The target is an HPr family phosphocarrier protein from Bacillaceae.

Target sequence: MILERFTVTDKMGIHARPATKLVQTANKFTSNIYLGFGETQVNMKSITGIMTLGIAEGMNIEVMTEGEDEREAFQTLCELIEKECIGISSKAIS

Starting minibinder: SSSYEEALDELLDALQEAMFEKDVDKKRRAIEEMERLLKKISGEDKVFVEAMKDVIEELKDQINQ

A model of the two together, with the target as the first chain:
């Protein structure tokens, strides 16, 4: 299991476009992939699950991968989040 | 730049409206637009298309009652 925290930087939050990119990428992997927000956790392979969280700019989220391809899934999702300016890793904030 | 990417972009705009619009008439029109746009991309990304069909059915159930 791998977990990473991000601060959302997309000015519209995690709306339909970034949510779709997350889902399409997550679906490439067999691992369980979750998006955490506060005490809530949703399946990142569910576009409506992500969108109903109402995640806005500046909010903190968690990305968690667990499975046989968890490392590859994690690396790919982190690259996507940075490339698409969805968020900044908490490790990069220091 | 492709007709797929344009149709997908419009579909995602309609999805956002269909999920969060409180006006039932606007919500219904957004759902109809989703159906139209999904047909344009139905030959690509089968997993996404099937998931989106399920979303459309759920949204229709919310307003057709």
């Amino acid at each position: 299991m791998i977990l990473e925290r991000f601060t959302v930087t997309d000015k519209m939050g995690i709306h339909a476009r970034p949510a779709t990119k997350l889902v399409q990428t997550a679906n490439k992997f067999t691992s369980n992939i979750y998006l955490g927000f506060g005490e809530t956790q949703v399946n990142m392979k569910s576009i409506t699950g992500i969108m109903t969280l109402g995640i806005a700019e500046g909010m903190n989220i968690e990305v968690m991968t667990e499975g046989e391809d968890e490392r590859e899934a994690f690396q790919t999702l982190c690259e996507l989040i940075e490339k698409e300016c969805i968020g900044i890793s908490s490790k990069a904030i220091s | 730049s492709s007709s797929y990417e344009e149709a997908l972009d419009e579909l995602l705009d309609a999805l956002q409206e269909a999920m969060f619009e409180k006006d039932v008439d606007k919500k219904r029109r957004a759902i109809e637009e989703m159906e139209r746009l999904l047909k344009k991309i139905s030959g690509e990304d089968k997993v996404f298309v099937e998931a989106m069909k399920d979303v459309i059915e759920e949204l229709k159930d919310q307003i057709n009652q």

Every structure and change in binding described here is a computer prediction, not a lab measurement.

## Mutant 1: V47→H

Problem: V47, on the binder's helix 3, rests against target N27. Which is predicted to bind more strongly, V47→H or the starting design?

Solution: Neither; they look equivalent. Histidine keeps the contact with target N27, suggesting that valine is not essential here, while binder M52 loses its packing against target I47. The starting sequence remains the working design.

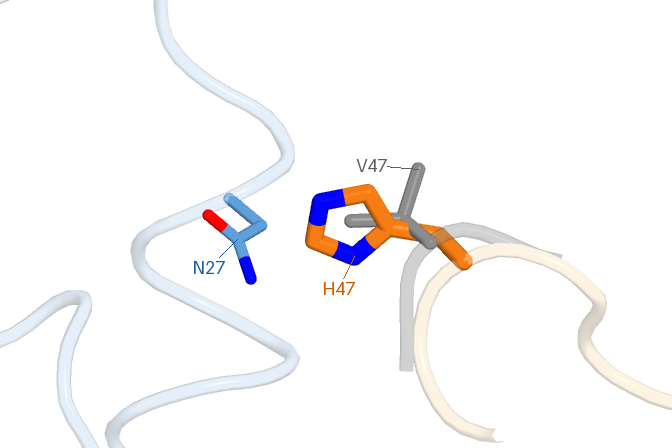
V47→H beside target N27, with the old side chain in gray, the new one in orange and the target in blue. Here and below, any dashes link polar atoms that lie close in one sampled model; the text counts only contacts that most of the models share.

## Mutant 2: D13→E, F20→W

Problem: On binder helix 1, D13 has no steady partner and F20 leans on target M51. True or false: with D13→E and F20→W, predicted binding is less tight than the working design's.

Solution: True, and both mutations are dropped. The mutant has no reliable modelled placement. Tryptophan may be too bulky beside target M51, but its effect cannot be separated from the glutamate's.

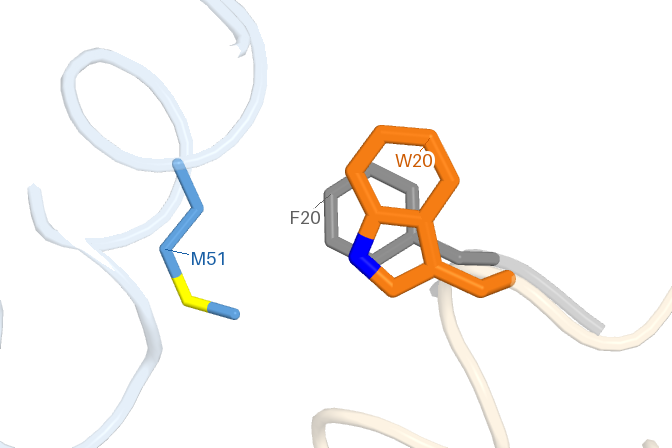
F20→W near target M51, with the mutant laid onto the earlier design's pose.

## Mutant 3: V47→I, A51→I, V55→A

Problem: Along binder helix 3, V47 touches target N27, A51 makes no steady contact, and V55 touches target T48. Should we expect V47→I, A51→I and V55→A to boost binding?

Solution: Yes, a boost is predicted, and this becomes the working design. The new I51 nestles against target V23, Q24, N27 and I47, whereas binder I47 and A55 only graze the surface. Binder E58 gains packing and a hydrogen bond with target T48, and binder L12 loses target A16. Isoleucine at 51 plausibly fills space that alanine leaves empty, though any of the mutations could contribute.

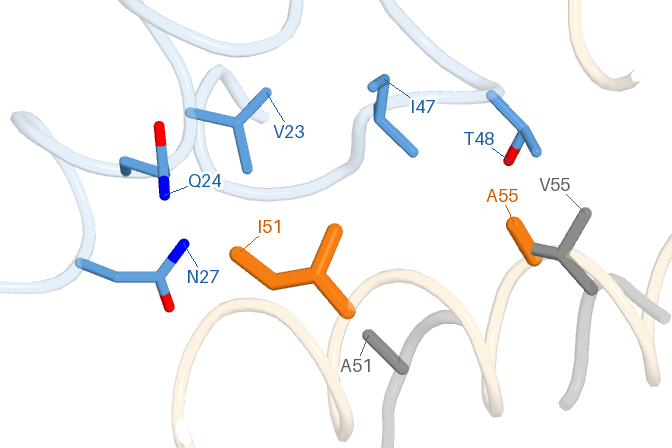
A51→I and V55→A with target V23, Q24, N27, I47 and T48.

## Mutant 4: D9→E, I51→Y, E58→T

Problem: Binder D9, on helix 1, forms a salt bridge with target R17. Binder I51 fills the patch around target V23, and binder E58 hydrogen-bonds to target T48. Is predicted binding lost with D9→E, I51→Y and E58→T?

Solution: Yes, it declines sharply, so the working design stays. No dependable complex emerges to show why. Tyrosine may overfill the space that suits isoleucine, and threonine may be too short to reach target T48.

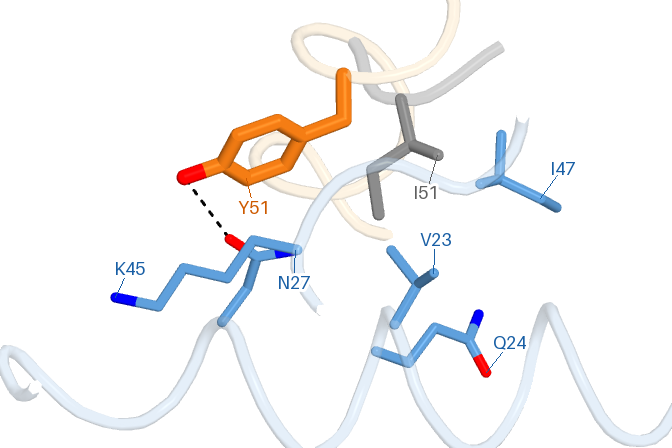
I51→Y among target V23, Q24, N27, K45 and I47.

## Mutant 5: D9→Y, I47→R, E58→D

Problem: In the binder, D9 pairs with target R17, I47 brushes target N27, and E58 bonds to target T48. How does predicted binding shift, if at all, with D9→Y, I47→R and E58→D?

Solution: It shifts far downward, and the mutant is discarded. Its placement is too uncertain to read contacts from. Possible causes include removing a negative charge beside target R17 and adding a positive one near target K28.

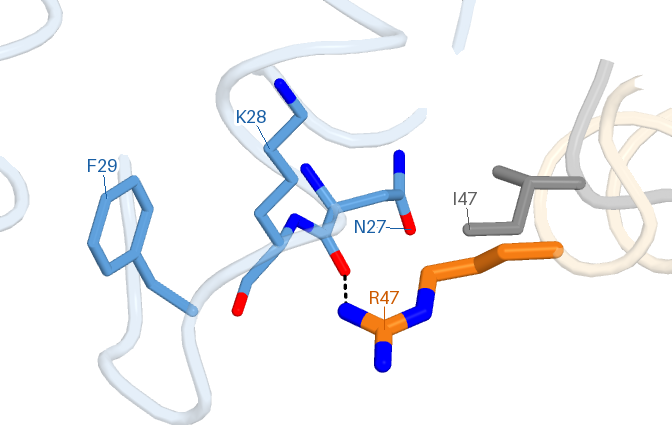
I47→R near target N27, K28 and F29.

## Mutant 6: D9→S

Problem: This time only binder D9, the salt-bridge partner of target R17, changes. Would D9→S be expected to raise or lower binding?

Solution: Neither; predicted binding is about the same, and the working design keeps D9. Serine hardly reaches target R17, so this salt bridge seems dispensable. Charge pairs often add little when water can satisfy both partners nearly as well.

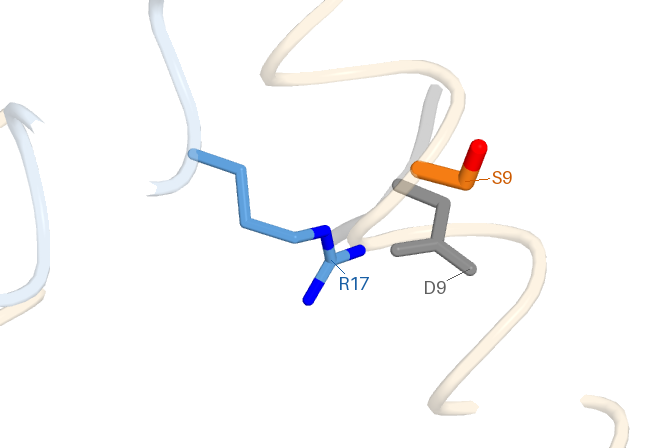
D9→S beside target R17.

## Mutant 7: L12→F, Q16→K, I51→Y

Problem: On binder helix 1, L12 lies against target R17, and Q16 skims target H15, A16 and M51. Binder I51 contacts target V23, Q24, N27 and I47. Which is predicted to bind more strongly, the working design or the mutant with L12→F, Q16→K and I51→Y?

Solution: The working design, by a wide margin, so it stays. The mutant settles into no trustworthy arrangement. Both mutants carrying Y51 have now fared very poorly, which hints at crowding, although the larger F12 or the positive K16 near target R17 could also be responsible.

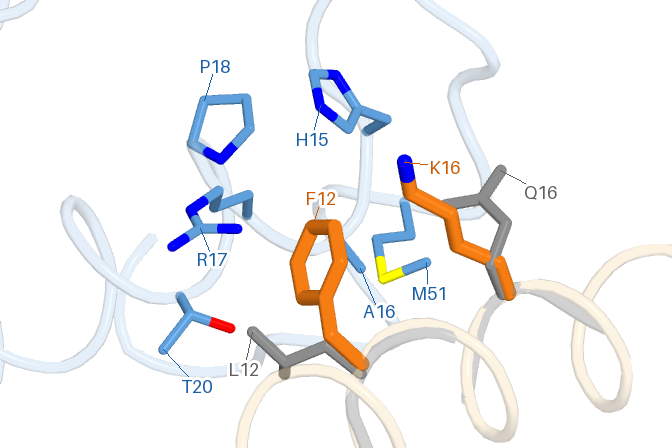
L12→F and Q16→K laid onto the earlier design's pose, with target H15, A16, R17, P18, T20 and M51.

## Mutant 8: F48→L

Problem: F48, on binder helix 3, presses against target T20 and Q24. True or false: F48→L is predicted to bind less tightly than the working design.

Solution: False; modelled binding is tighter, and L48 joins the working design. Leucine keeps target Q24 but gives up T20, and binder M52 loosens from target I47. These losses do not explain the gain. Perhaps a smaller hydrophobic side chain lets the helix sit more comfortably.

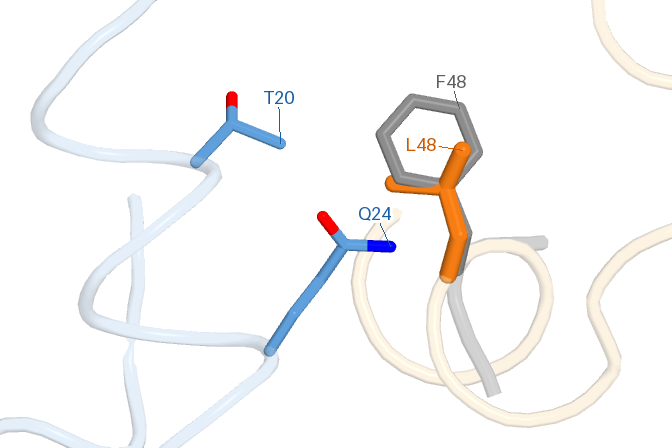
F48→L with target T20 and Q24.

## Mutant 9: E5→D, L15→F, E58→D

Problem: On binder helix 1, E5 has no steady contact and L15 meets target I47 and M51. Binder E58 bonds to target T48. Should we expect a boost in binding from E5→D, L15→F and E58→D?

Solution: No, expect no real change, and none is carried forward. Binder F15 extends to target A16 and T48, D58 keeps the hydrogen bond, and D5 stays unengaged. Binder I47 gains target Q24, while binder I51 loses target N27. A ring apparently fits at 15, but broader contact need not bring a net benefit.

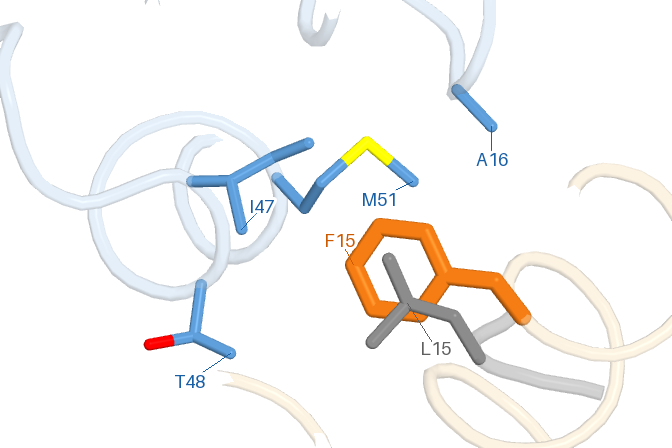
L15→F among target A16, I47, T48 and M51.

## Mutant 10: E5→A, L48→F, A55→L

Problem: In the binder, E5 lacks a steady partner, L48 touches target Q24, and A55 grazes target I47 and T48. Is predicted binding lost with E5→A, L48→F and A55→L?

Solution: Yes, it falls steeply, and the mutations are set aside. The modelled complex is unreliable. Restoring F48 undoes a favorable change, and leucine at 55 may add crowding near target T48.

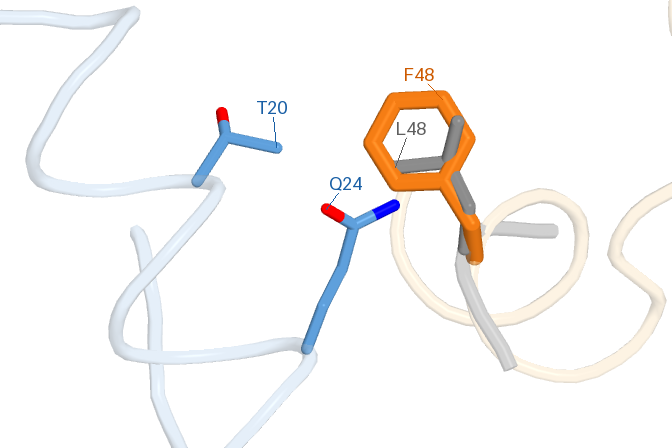
L48→F with target T20 and Q24.

## Mutant 11: D9→K, E58→F

Problem: The binder's acidic D9 and E58 engage target R17 and T48, respectively. Which way, if any, does predicted binding move with D9→K and E58→F?

Solution: It moves downward, so the working design stands. Binder F58 still lies against target T48, but its ring cannot replace the hydrogen bond. Binder K9 scarcely meets target R17, and binder I51 loses target N27. The missing bond, repulsion between lysine and arginine, or both could account for the decline.

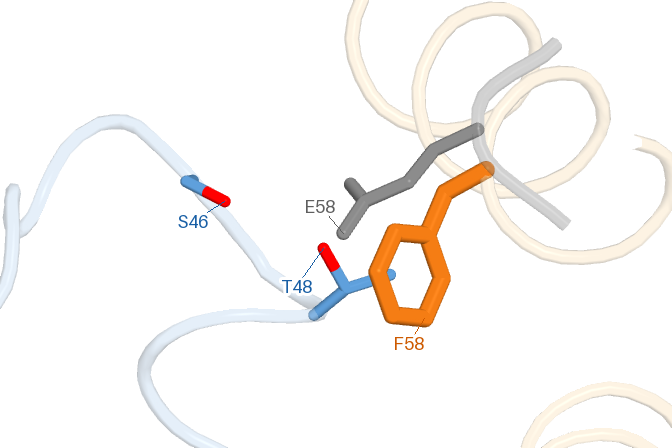
E58→F beside target S46 and T48.

## Mutant 12: E5→I, D9→Y, L48→S

Problem: Binder E5 has no steady contact, while D9 pairs with target R17 and L48 rests on target Q24. Would E5→I, D9→Y and L48→S be expected to raise or lower binding?

Solution: Lower it, most likely, and the working design is unchanged. Binder I5 finds no partner, Y9 trades the salt bridge for packing, and Q16 gains target M51. Binder S48 hydrogen-bonds to target Q24, but the binder's loop residue D45 loses its own bond to that glutamine. Serine may simply exchange one polar contact for another while giving up leucine's packing.

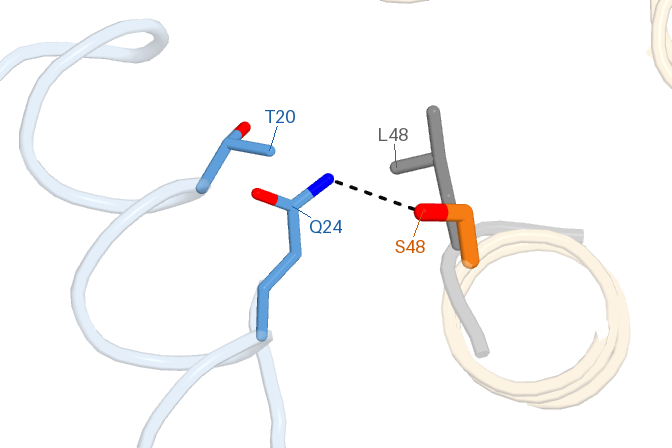
L48→S with target T20 and Q24.

## Mutant 13: F20→M, M52→L

Problem: Binder F20 sits against target M51, and binder M52, on helix 3, lightly touches target T20 and I47. Rank F20→M plus M52→L against the working design: which has stronger predicted binding?

Solution: The working design does, and it is retained. Neither new side chain holds a steady contact, although binder L48 picks up target T20. Losing the aromatic ring against target M51 is a plausible cause, since rings pair well with methionine, but the shorter reach at 52 may matter too.

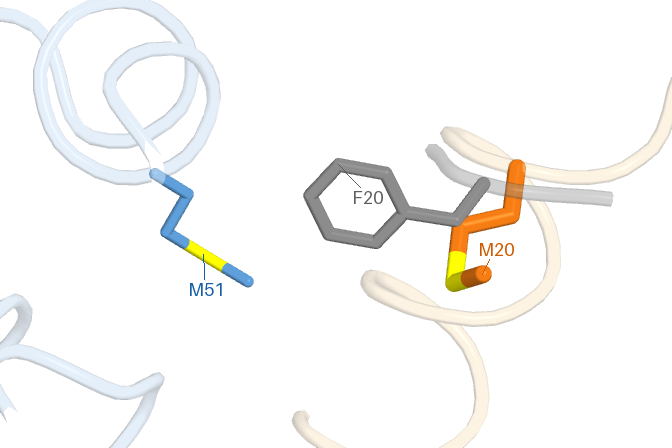
F20→M near target M51.

## Mutant 14: L12→V, D45→N, A55→L

Problem: In the binder, L12 contacts target R17 and T20, D45 bonds to target Q24, and A55 brushes target I47 and T48. Should we expect L12→V, D45→N and A55→L to boost binding?

Solution: No, a large decline is predicted, and all are dropped. Binder V12 touches target A16 and R17, N45 keeps its hydrogen bond, and L55 makes only glancing contact. Elsewhere, binder L15 loses target I47, binder I51 loses target Q24, and binder E58 loses its bond to target T48. Such scattered losses suggest that the helices shift, perhaps because of the size changes at 12 and 55.

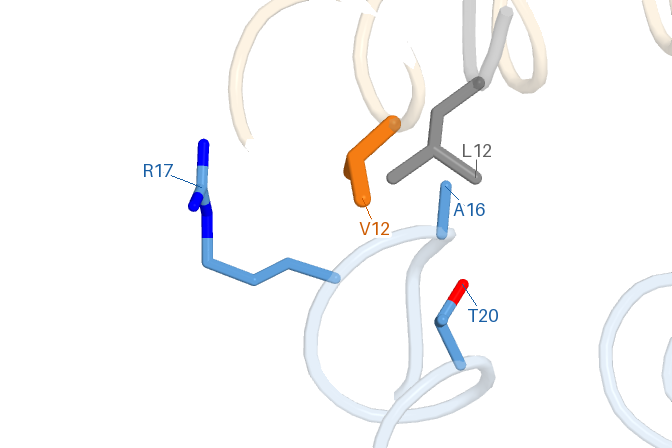
L12→V with target A16, R17 and T20.

## Mutant 15: D9→Q

Problem: Binder D9 forms a salt bridge with target R17. Is predicted binding lost with the uncharged replacement D9→Q?

Solution: No, it is preserved, and the working design keeps D9. Glutamine hydrogen-bonds to target R17, while binder E5 takes up a salt bridge with it and binder I47 reaches target K28. As with serine, the result suggests that position 9 does not need a negative charge.

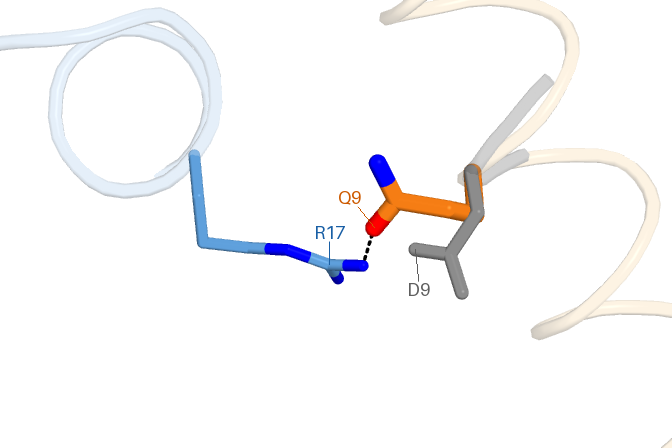
D9→Q beside target R17.

## Mutant 16: L37→Y, E58→D

Problem: L37, on binder helix 2, has no steady target contact, while binder E58 packs against and hydrogen-bonds to target T48. How does predicted binding shift, if at all, with L37→Y and E58→D?

Solution: It shifts upward, and both mutations are kept. Binder D58 retains the contacts with target T48, and Y37 stays off the interface. Binder D13 gains a salt bridge with target R17, binder M19 reaches target T52, and binder I47 meets target Q24. The shorter acid or an indirect effect of tyrosine may reseat the binder. Neither is tested alone, and earlier mutants containing D58 show no gain, so the cause remains open.

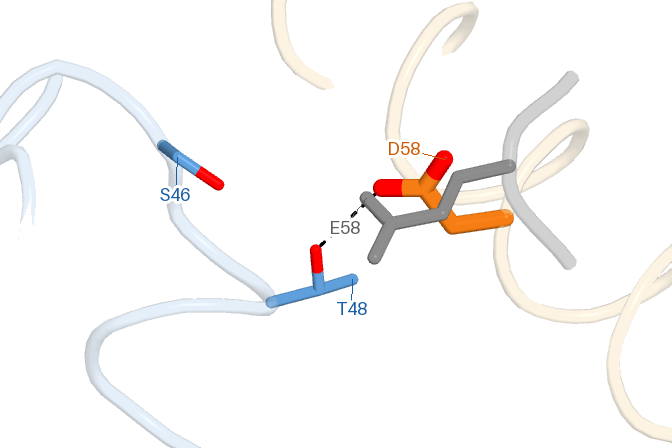
E58→D beside target S46 and T48.

## What the predictions favor

Mutant 16 is the best design overall, with predicted binding far better than the start. It carries L37→Y, V47→I, F48→L, A51→I, V55→A and E58→D.

Final sequence: SSSYEEALDELLDALQEAMFEKDVDKKRRAIEEMERYLKKISGEDKILVEIMKDAIEDLKDQINQ

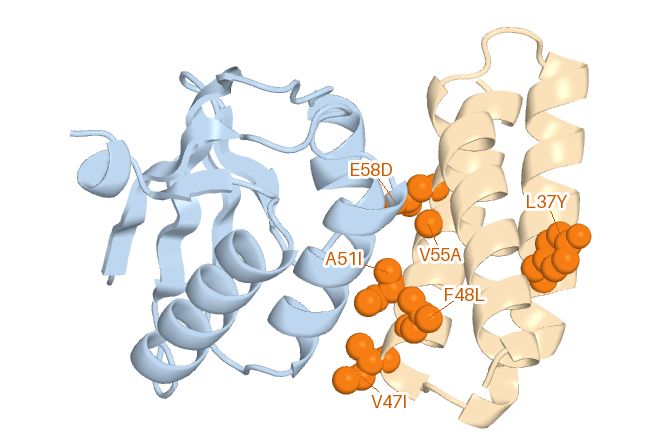
The final complex, with the target in pale blue, the binder in pale orange and side chains that differ from the start as orange spheres.

On binder helix 3, the predictions favor moderately sized hydrophobic side chains. I51 covers target V23, Q24, N27 and I47, and M52 rests on target T20. Leucine over phenylalanine at binder position 48 is the only gain traced to a single mutation. Hydrogen bonds flank this patch, from binder D45 to target Q24 and from aspartate or glutamate at 58 to target T48.

On helix 1, they favor keeping binder L15, M19 and F20 as a hydrophobic cluster around target M51, with binder L12 against target R17 and T20. Binder D9 and D13 supply negative charge to target R17, though a neutral polar residue serves about as well at 9.

The changes to avoid are less certain, because each comes with other mutations. Tyrosine at 51 and leucine at 55 appear only in mutants with large predicted losses, which argues for isoleucine and alanine there. The predictions also caution against lysine or tyrosine at 9, replacing L12 or F20, serine at 48, and giving up the acid at 58.